How can a binder grip a surface where exposed strand backbone and hydrophobic side chains lie between loops carrying both positive and negative charges? That is the problem posed by this site on an NFACT RNA-binding domain-containing protein from a viral metagenome, and the binder facing it is a nanobody. Every structure and binding outcome here is computed rather than measured.

The target sequence: MYTEVFNGNYHIRLGKKQQENDNIIRTSPQTALWFHLKDFPSAHAVVTNIVKPGVYDKEVIIRAASLVKDNAKQGVNNLQKLSVNYLPIKNVKRTEIPGQVILTKTPKTIHI

The starting nanobody: QVQLVETGGGLVQAGGSLRLSCATSGFIFGNYIMGWYRQAPGKERELVASITTRGFKIYADSVKGRFTISRDNAKNTISLEMNSLKPDDTAVYYCNIQRPLGGALDNWGQGTQVTVSS

Structure prediction before any mutation:
């Protein structure tokens, strides 16, 4: 599992395996932001604001999306811009398959 | 490309029942999730119920105990049995396929109107 403190107030976690992807979702606050590639298989990343829960600036959104993009399989991460979906954990539901999720709302998308 | 066609909407009085169906045309591969979402005027589209290829089901809290999702994997169809309907259930209902690949929610049908009168 990759972990990072960004700008002193954000914790970013990125799963390296489907069990880690599943655990990140299970253990994250409902206000955390979940990140995943829109059109390709991808690691899951979650950003938590440890100072102001639920508040995320553009810089951390770009950073988390970039981590997901850079972690993508070879060939995918060398594409032009990629679309990365994100939305609060409260709208991300786990299934019986580790790393598989159901989105209960339409996610936001950033192009990087 | 998979097309989705919703049927079974209509006007019904509160306490009544409806059964929605979603037919697919085209081939779908892998472990995919089918679901029903709804959108009332001025509101965001929201999940009503989802079902995986293995039969794992998720319901919105507002419909638990009243709605039942079912799936026919041989025909790649899903149904939503709606009982004890309330005016708050009034919305356009959409069928959706969410592929595990990419997690995208961008394969929608045209929708079917459900109107529940008091």
């Amino acid at each position: 599992m990759y972990t990072e403190v960004f700008n002193g107030n954000y914790h970013i976690r990125l799963g390296k395996k489907q069990q880690e992807n599943d655990n990140i979702i299970r253990t994250s606050p409902q206000t955390a932001l979940w990140f995943h590639l829109k059109d390709f298989p991808s690691a899951h990343a979650v950003v938590t604001n440890i100072v102001k829960p639920g508040v995320y600036d553009k810089e951390v959104i770009i950073r988390a999306a970039s981590l997901v993009k850079d972690n993508a399989k070879q060939g995918v991460n060398n594409l032009q811009k990629l679309s990365v979906n994100y939305l609060p954990i409260k709208n991300v539901k786990r299934t019986e398959i580790p790393g598989q999720v159901i989105l209960t709302k339409t996610p936001k998308t950033i192009h990087i | 490309q998979v097309q989705l066609v919703e049927t079974g909407g209509g006007l019904v009085q509160a306490g009544g029942s409806l059964r929605l169906s979603c037919a697919t045309s085209g081939f779908i591969f892998g472990n995919y999730i089918m679901g029903w979402y709804r959108q009332a005027p001025g509101k965001e589209r929201e999940l009503v119920a989802s079902i995986t290829t293995r039969g794992f089901k998720i319901y919105a809290d507002s419909v638990k105990g009243r709605f039942t999702i079912s799936r026919d994997n041989a025909k790649n169809t899903i149904s939503l049995e709606m009982n004890s309907l309330k005016p708050d259930d009034t919305a356009v209902y959409y069928c959706n396929i969410q592929r595990p690949l990419g997690g995208a929610l961008d394969n929608w049908g045209q929708g079917t109107q459900v109107t529940v009168s008091s």

Numbering runs sequentially along each chain, without an antibody scheme. In the starting model, the binder's Y37, L47 and Q98 hydrogen-bond to the target's backbone between V101 and T104, while the binder's I33, S50 and I58 surround target I102. Each variant is made from, and compared with, the best design so far, called the reference.

## I33L and L105A

The binder's I33, in CDR1, rests on target Q100 and I102, and its L105, in CDR3, on target L103. What is the verdict on I33L with L105A? Strongly detrimental to predicted binding. No reliable complex emerges. Reshaping one hydrophobic contact while trimming another may cost too much packing, though neither substitution can be blamed individually.

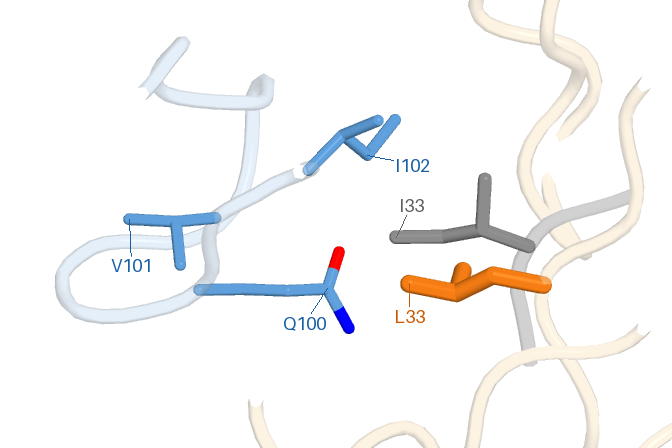
I33L beside target Q100, V101 and I102, with the old side chain gray, the new one orange and the target's residues blue. The close-ups each come from a single predicted structure, whose polar contacts are dashed; the discussion ignores those that don't recur across predictions.

## N31Q and G103D

Binder N31 in CDR1 grazes target I97 and Q100, and binder G103 in CDR3 brushes target H36, K38 and L103. If the reference acquires N31Q and G103D, which way does binding move? Sharply downward, the prediction says. The nanobody has no convincing placement, and such light original contacts do not explain why.

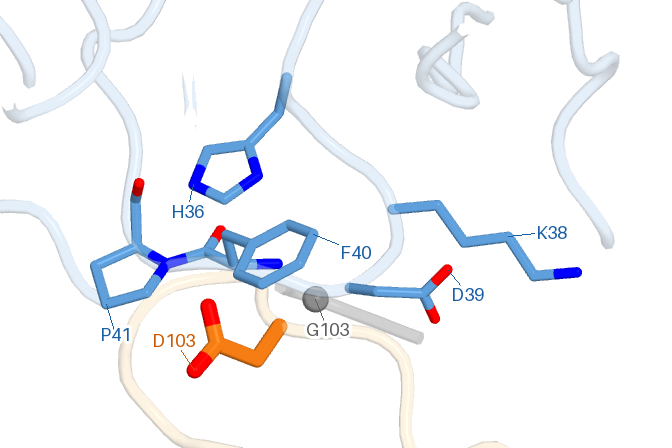
G103D, laid onto the earlier design's pose, near target H36, K38, D39, F40 and P41.

## I33E

How does I33E, replacing the binder's isoleucine against target Q100 and I102, change affinity? It is predicted to lower it greatly. The binding geometry becomes uncertain, plausibly because a carboxylate is costly to bury against the hydrocarbon of target I102.

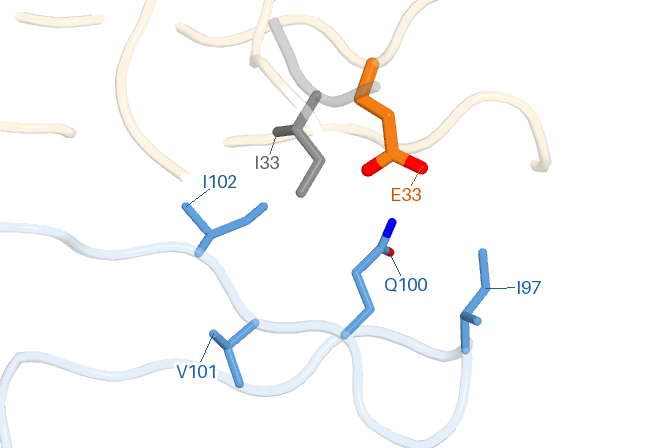
I33E with target I97, Q100, V101 and I102.

## D106Q

The binder's D106, in CDR3, sits near another negative charge, target D39. Does D106Q reduce affinity? Yes, predicted affinity falls. The glutamine finds no lasting partner, and target L103 loses both its backbone hydrogen bond with binder Q98 and its packing with binder L105. Removing a repulsion is apparently not enough, perhaps because the longer side chain fits poorly.

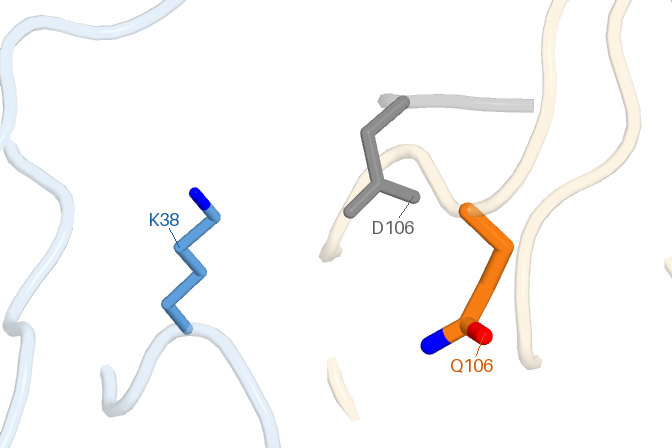
D106Q near target K38.

## I33P and I58A

Binder I33 and CDR2 residue I58 both touch target I102, the former also meeting target Q100. How should we judge I33P with I58A? As very damaging to modelled binding. No trustworthy pose remains. Proline removes a backbone hydrogen-bond donor and alanine removes hydrophobic surface, and either could undo the fit.

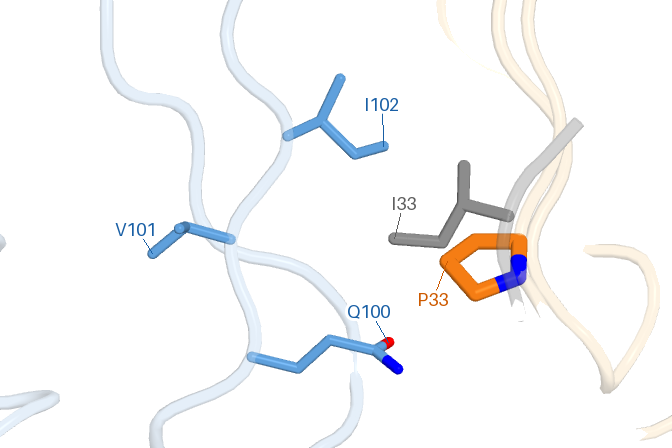
I33P, superimposed on the earlier design's pose, with target Q100, V101 and I102.

## A104G

The binder's A104, in CDR3, leans on target K38. Suppose the reference takes on A104G: where does binding go? Upward, by the computation, and this variant becomes the reference. The glycine only skims target K38, N85 and L103, but binder R99 gains a salt bridge to target D39. Losing the methyl group may let the loop settle into a better position.

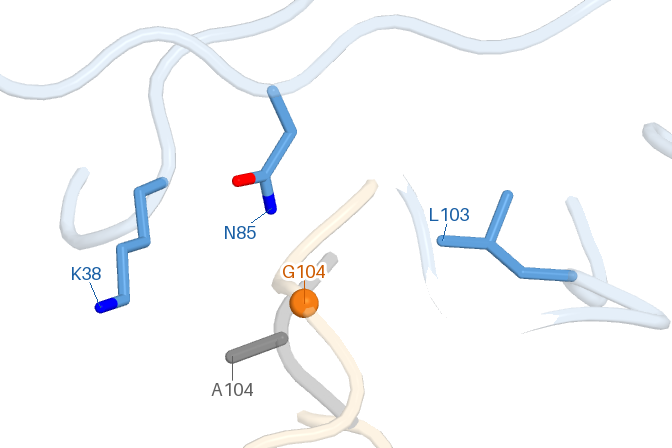
A104G among target K38, N85 and L103.

## S50F and R99N

Binder S50 in CDR2 lies against target I102, while binder R99 in CDR3 bonds to the backbone of target K38 and pairs with target D39. What do S50F and R99N do to affinity? They are expected to lower it severely. The complex cannot be placed with confidence. A ring may crowd the serine's small space, and asparagine cannot form a salt bridge, so both are suspects.

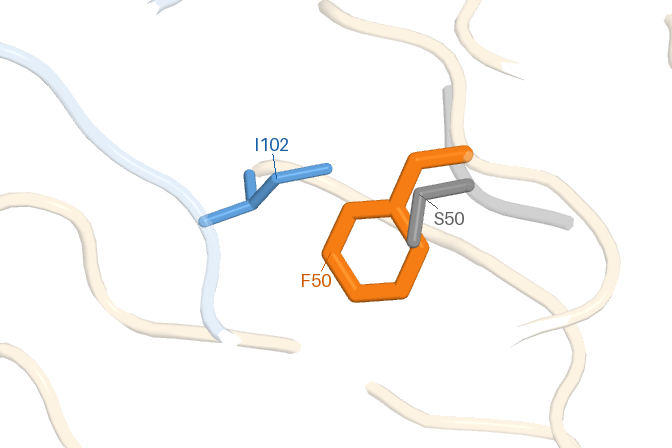
S50F next to target I102.

## I33V and D106E

Binder I33 still covers target Q100 and I102, and binder D106 now forms a salt bridge with target K38 while staying near target D39. Do I33V and D106E weaken binding? Yes, and the predicted loss is large. Valine keeps both packing partners, but glutamate loses target K38 and remains near D39, whose bridge to binder R99 disappears. Disturbed charge pairing is a plausible cause, though the smaller valine may contribute.

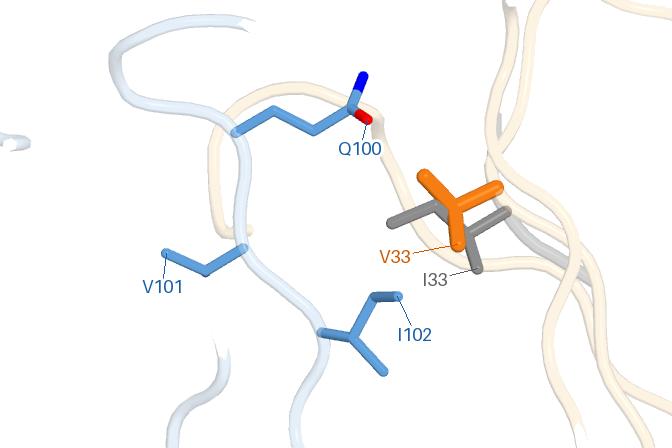
I33V beside target Q100, V101 and I102.

## G103E

Binder G103 makes only glancing contact with target H36, K38 and L103. The verdict on G103E? Neutral for predicted binding, so the reference stays. Glutamate reaches target F40 and P41, and binder R54 picks up target I97, but other contacts lapse, including that of binder F56 with target T95. Gains and losses seem to cancel.

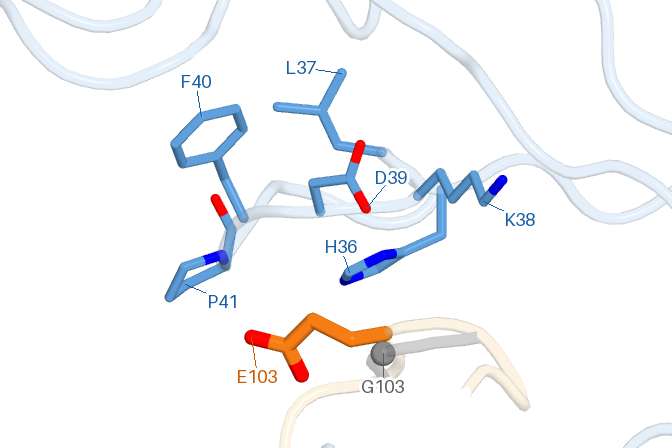
G103E along target residues H36 through P41.

## M34L and L101F

Binder M34 in CDR1 has no regular target contact, and binder L101 in CDR3 hydrogen-bonds through its backbone to target H36. With M34L and L101F, which direction would binding take? Upward, in the prediction, and both substitutions pass into the reference.

Binder L34 still has no partner, whereas the phenylalanine nestles against target Q18, I97, G99 and Q100. Binder T53 and G103 gain hydrogen bonds to target Q100 and H36, respectively, as a few other contacts fade. A broad ring spanning this patch is the likelier cause, although an internal effect of M34L cannot be excluded.

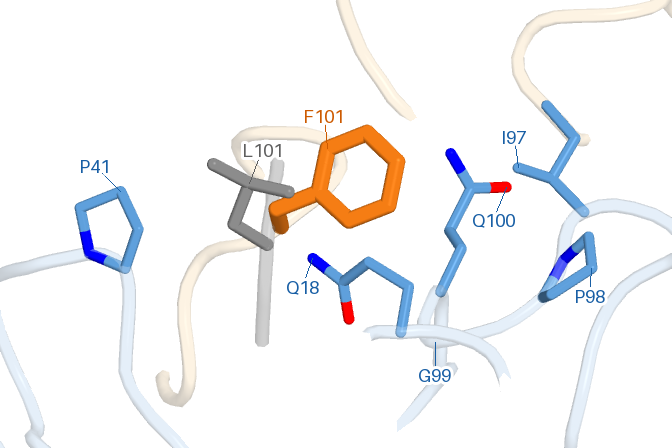
L101F with target Q18, P41 and I97 through Q100.

## I33F and F101V

The binder's I33 meets target Q100 and I102, and its F101 spans target Q18, I97, G99 and Q100. How do I33F and F101V alter affinity? Computed affinity drops steeply. The ring at position 33 adds target T95, but the valine shifts to target H36 and P41, and binder T53 and G103 lose hydrogen bonds. Crowding at one position, a vacated patch at the other, or both could be responsible.

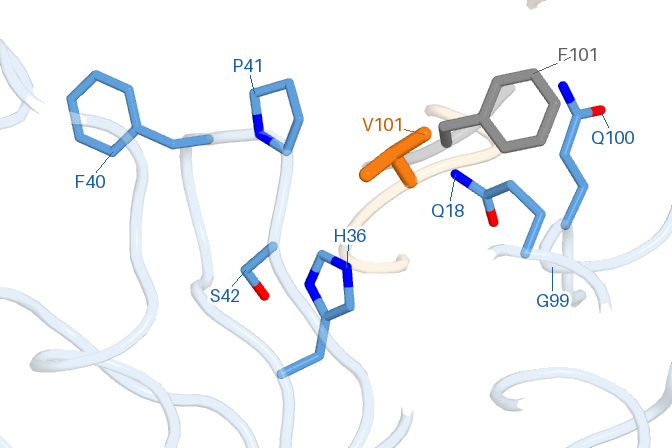
F101V with target Q18, H36, P41, G99 and Q100.

## N31K

By now binder N31 has no persistent contact with the target. Does N31K cost affinity? No, predicted affinity stays about the same, and the reference is kept. The lysine also finds no partner and presumably faces solvent. New contacts from binder R99 to the backbone of target K38, and from binder P100 to target Q100, bring no clear benefit.

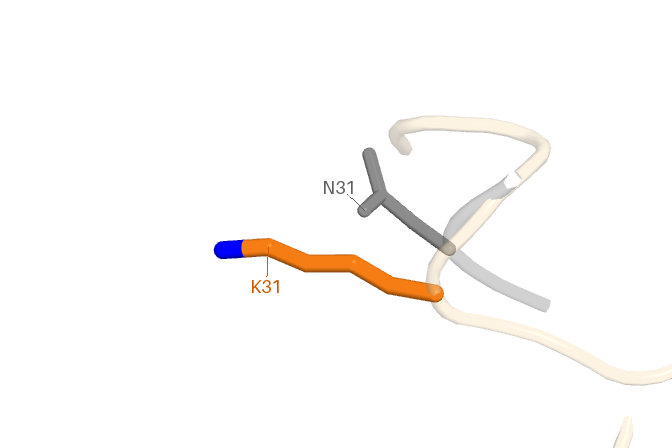
N31K, with no target residue close enough to be drawn.

## G104A

Binder G104 lightly touches target K38, N85 and L103. What is the verdict on G104A, which restores the original residue? Detrimental, as modelled. Alanine again leans on target K38, but binder F101 loses target I97, G99 and Q100. One methyl group appears able to reposition a ring three residues away, consistent with the earlier preference for glycine.

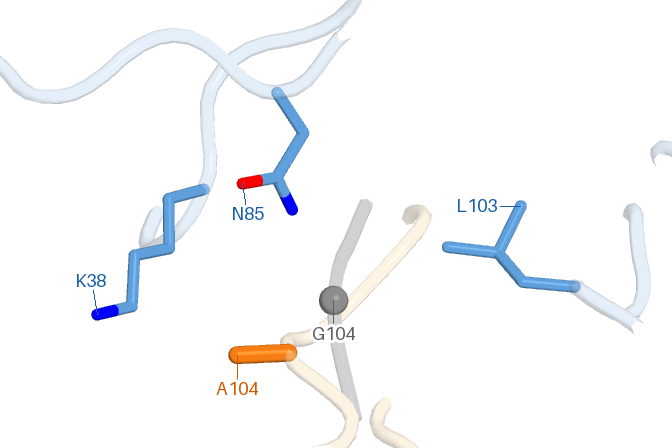
G104A among target K38, N85 and L103.

## Q98F

The binder's Q98, in CDR3, hydrogen-bonds to the backbone of target V101. If the reference carried Q98F, where would binding head? Far downward, according to the prediction. No dependable arrangement is found. A phenyl ring cannot replace the amide's hydrogen bond and may be too bulky beside the target strand.

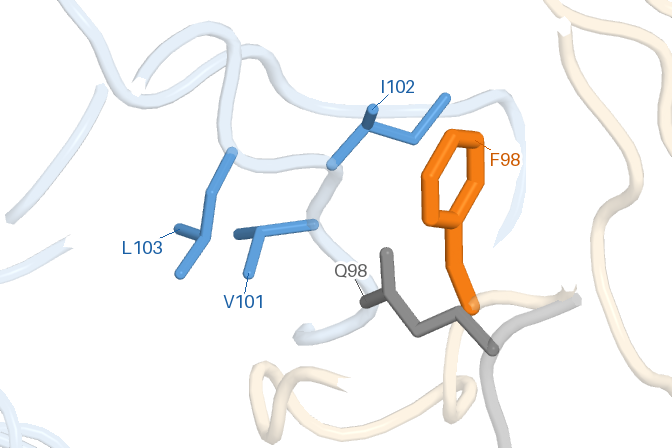
Q98F beside target V101, I102 and L103.

## R54K and G104V

Binder R54 in CDR2 lies along target E96 and I97, while binder G104 skims target K38, N85 and L103. How do R54K and G104V affect affinity? They are predicted to cut it heavily. Lysine retains only target I97, and valine makes no stable contact. Binder F101 leaves target Q18, I97 and G99 for D39 and F40. This echoes G104A and suggests that bulk at position 104 distorts the loop, though R54K may share the blame.

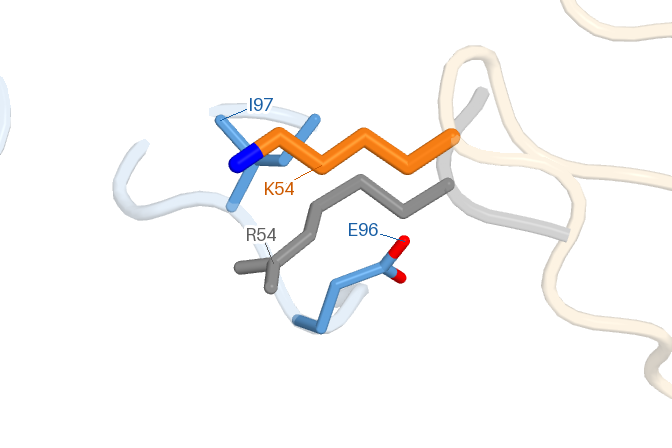
R54K near target E96 and I97.

## R54N and F101I

Binder R54 touches target E96 and I97, next to the patch of target Q18, I97, G99 and Q100 under binder F101. Do R54N and F101I reduce affinity? Yes, by a wide margin in the computation. Asparagine keeps target I97, while isoleucine moves to target F40 and P41, its backbone bonding to target H36. Binder G103 loses its hydrogen bonds. As with valine, a branched aliphatic residue seems a poor stand-in for the ring, but neither is tested alone.

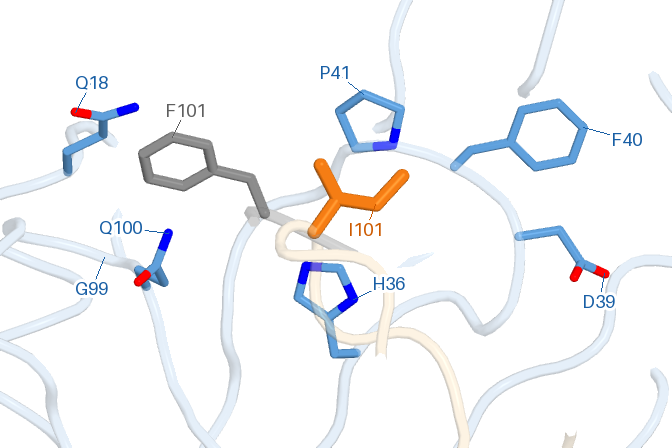
F101I with target Q18, H36, F40, P41 and Q100.

## P100L

The backbone of binder P100, in CDR3, accepts a hydrogen bond from target Q100. How should we judge P100L? As neutral for expected binding, and it is not carried forward. Leucine rests on target D39, F40 and P41, with a backbone bond to target H36. Binder F56, I58 and Q98 gain contacts while binder T53 and G103 lose hydrogen bonds, apparently an even trade.

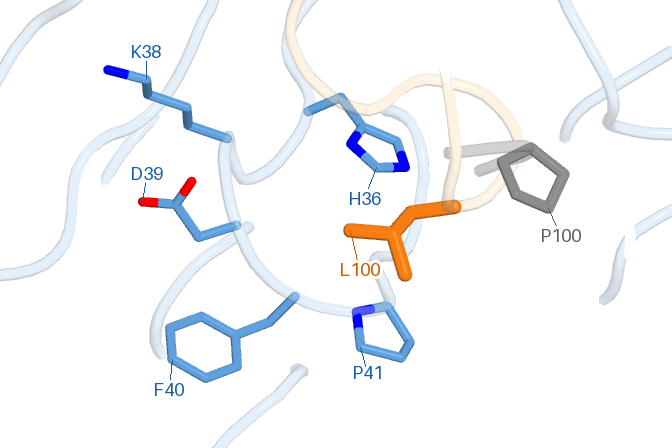
P100L, with the old binder laid onto the new pose, near target H36 and K38 through P41.

## I33Q and F56H

Binder I33 sits on target Q100 and I102, and binder F56, in CDR2, on target E96. Given I33Q and F56H, which way would binding shift? Downward, the model suggests. Histidine keeps target E96, and glutamine keeps target I102 while bonding to the backbone of target V101. Binder Q98 and P100 also gain bonds, yet binder T53 loses target Q100 and binder F101 slips off target I97 and G99. The added polar contacts may not repay the lost packing.

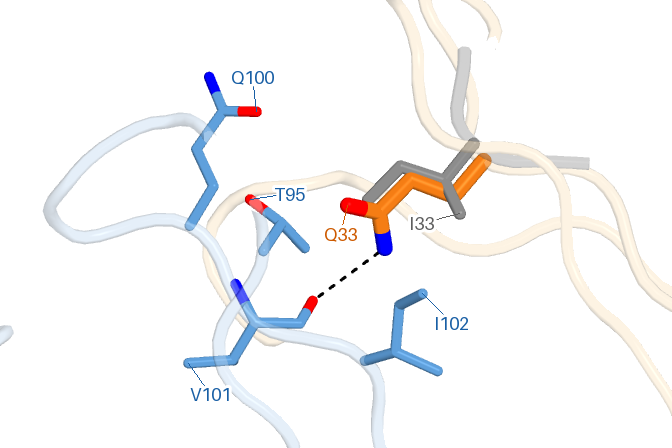
I33Q with target T95, Q100, V101 and I102.

## K57T and D106N

Binder K57 in CDR2 has no consistent target contact, and binder D106 remains near the like charge of target D39. How do K57T and D106N change affinity? They are predicted to raise it, and this variant becomes the reference. Threonine makes no lasting contact either, but asparagine hydrogen-bonds to target D39 and the backbone of target K38. An amide of aspartate's length probably turns repulsion into bonding where the longer glutamine, in an earlier reference, does not. K57T may also contribute.

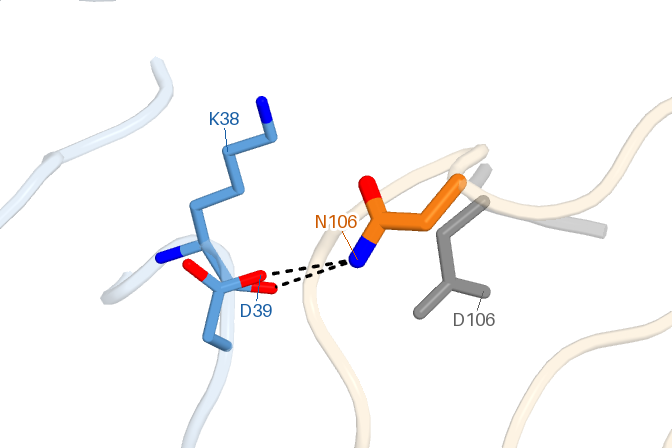
D106N beside target K38 and D39.

## What the target wants

This last reference is the best design overall. It carries M34L, K57T, L101F, A104G and D106N, has a confidently modelled interface, and is predicted to bind far better than the start.

Its sequence: QVQLVETGGGLVQAGGSLRLSCATSGFIFGNYILGWYRQAPGKERELVASITTRGFTIYADSVKGRFTISRDNAKNTISLEMNSLKPDDTAVYYCNIQRPFGGGLNNWGQGTQVTVSS

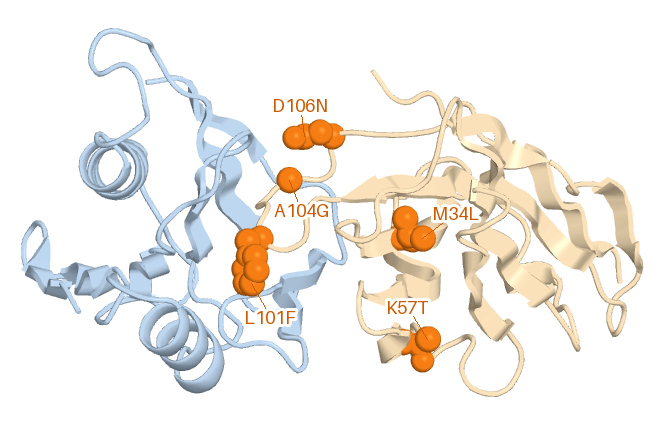
The whole final complex, with the target pale blue, the binder pale orange and the side chains that differ from the start as orange spheres.

What, then, should a binder offer? The predictions favor hydrogen bonds to the target's exposed backbone, supplied by binder Y37, L47 and Q98, together with close packing around target I102 from binder I33, S50 and I58 and against target L103 from binder L105. Isoleucine is the safest choice at binder position 33, since every variant replacing it fares worse, although only glutamate is tested alone.

In the binder's CDR3, they favor an aromatic ring at 101 over target Q18, I97, G99 and Q100, glycine at 104, and a short neutral amide at 106 facing target K38 and D39. The glycine is supported by single substitutions in both directions, while the other two preferences are inferred from paired ones. There is some latitude elsewhere, as N31K, P100L and G103E are each tolerated.

The predictions argue against a negative charge at binder position 33, a bulky ring in place of the amide at 98, a side chain at 104, and longer side chains at 106. They also discourage giving up the packing of binder F101 in exchange for new contacts elsewhere.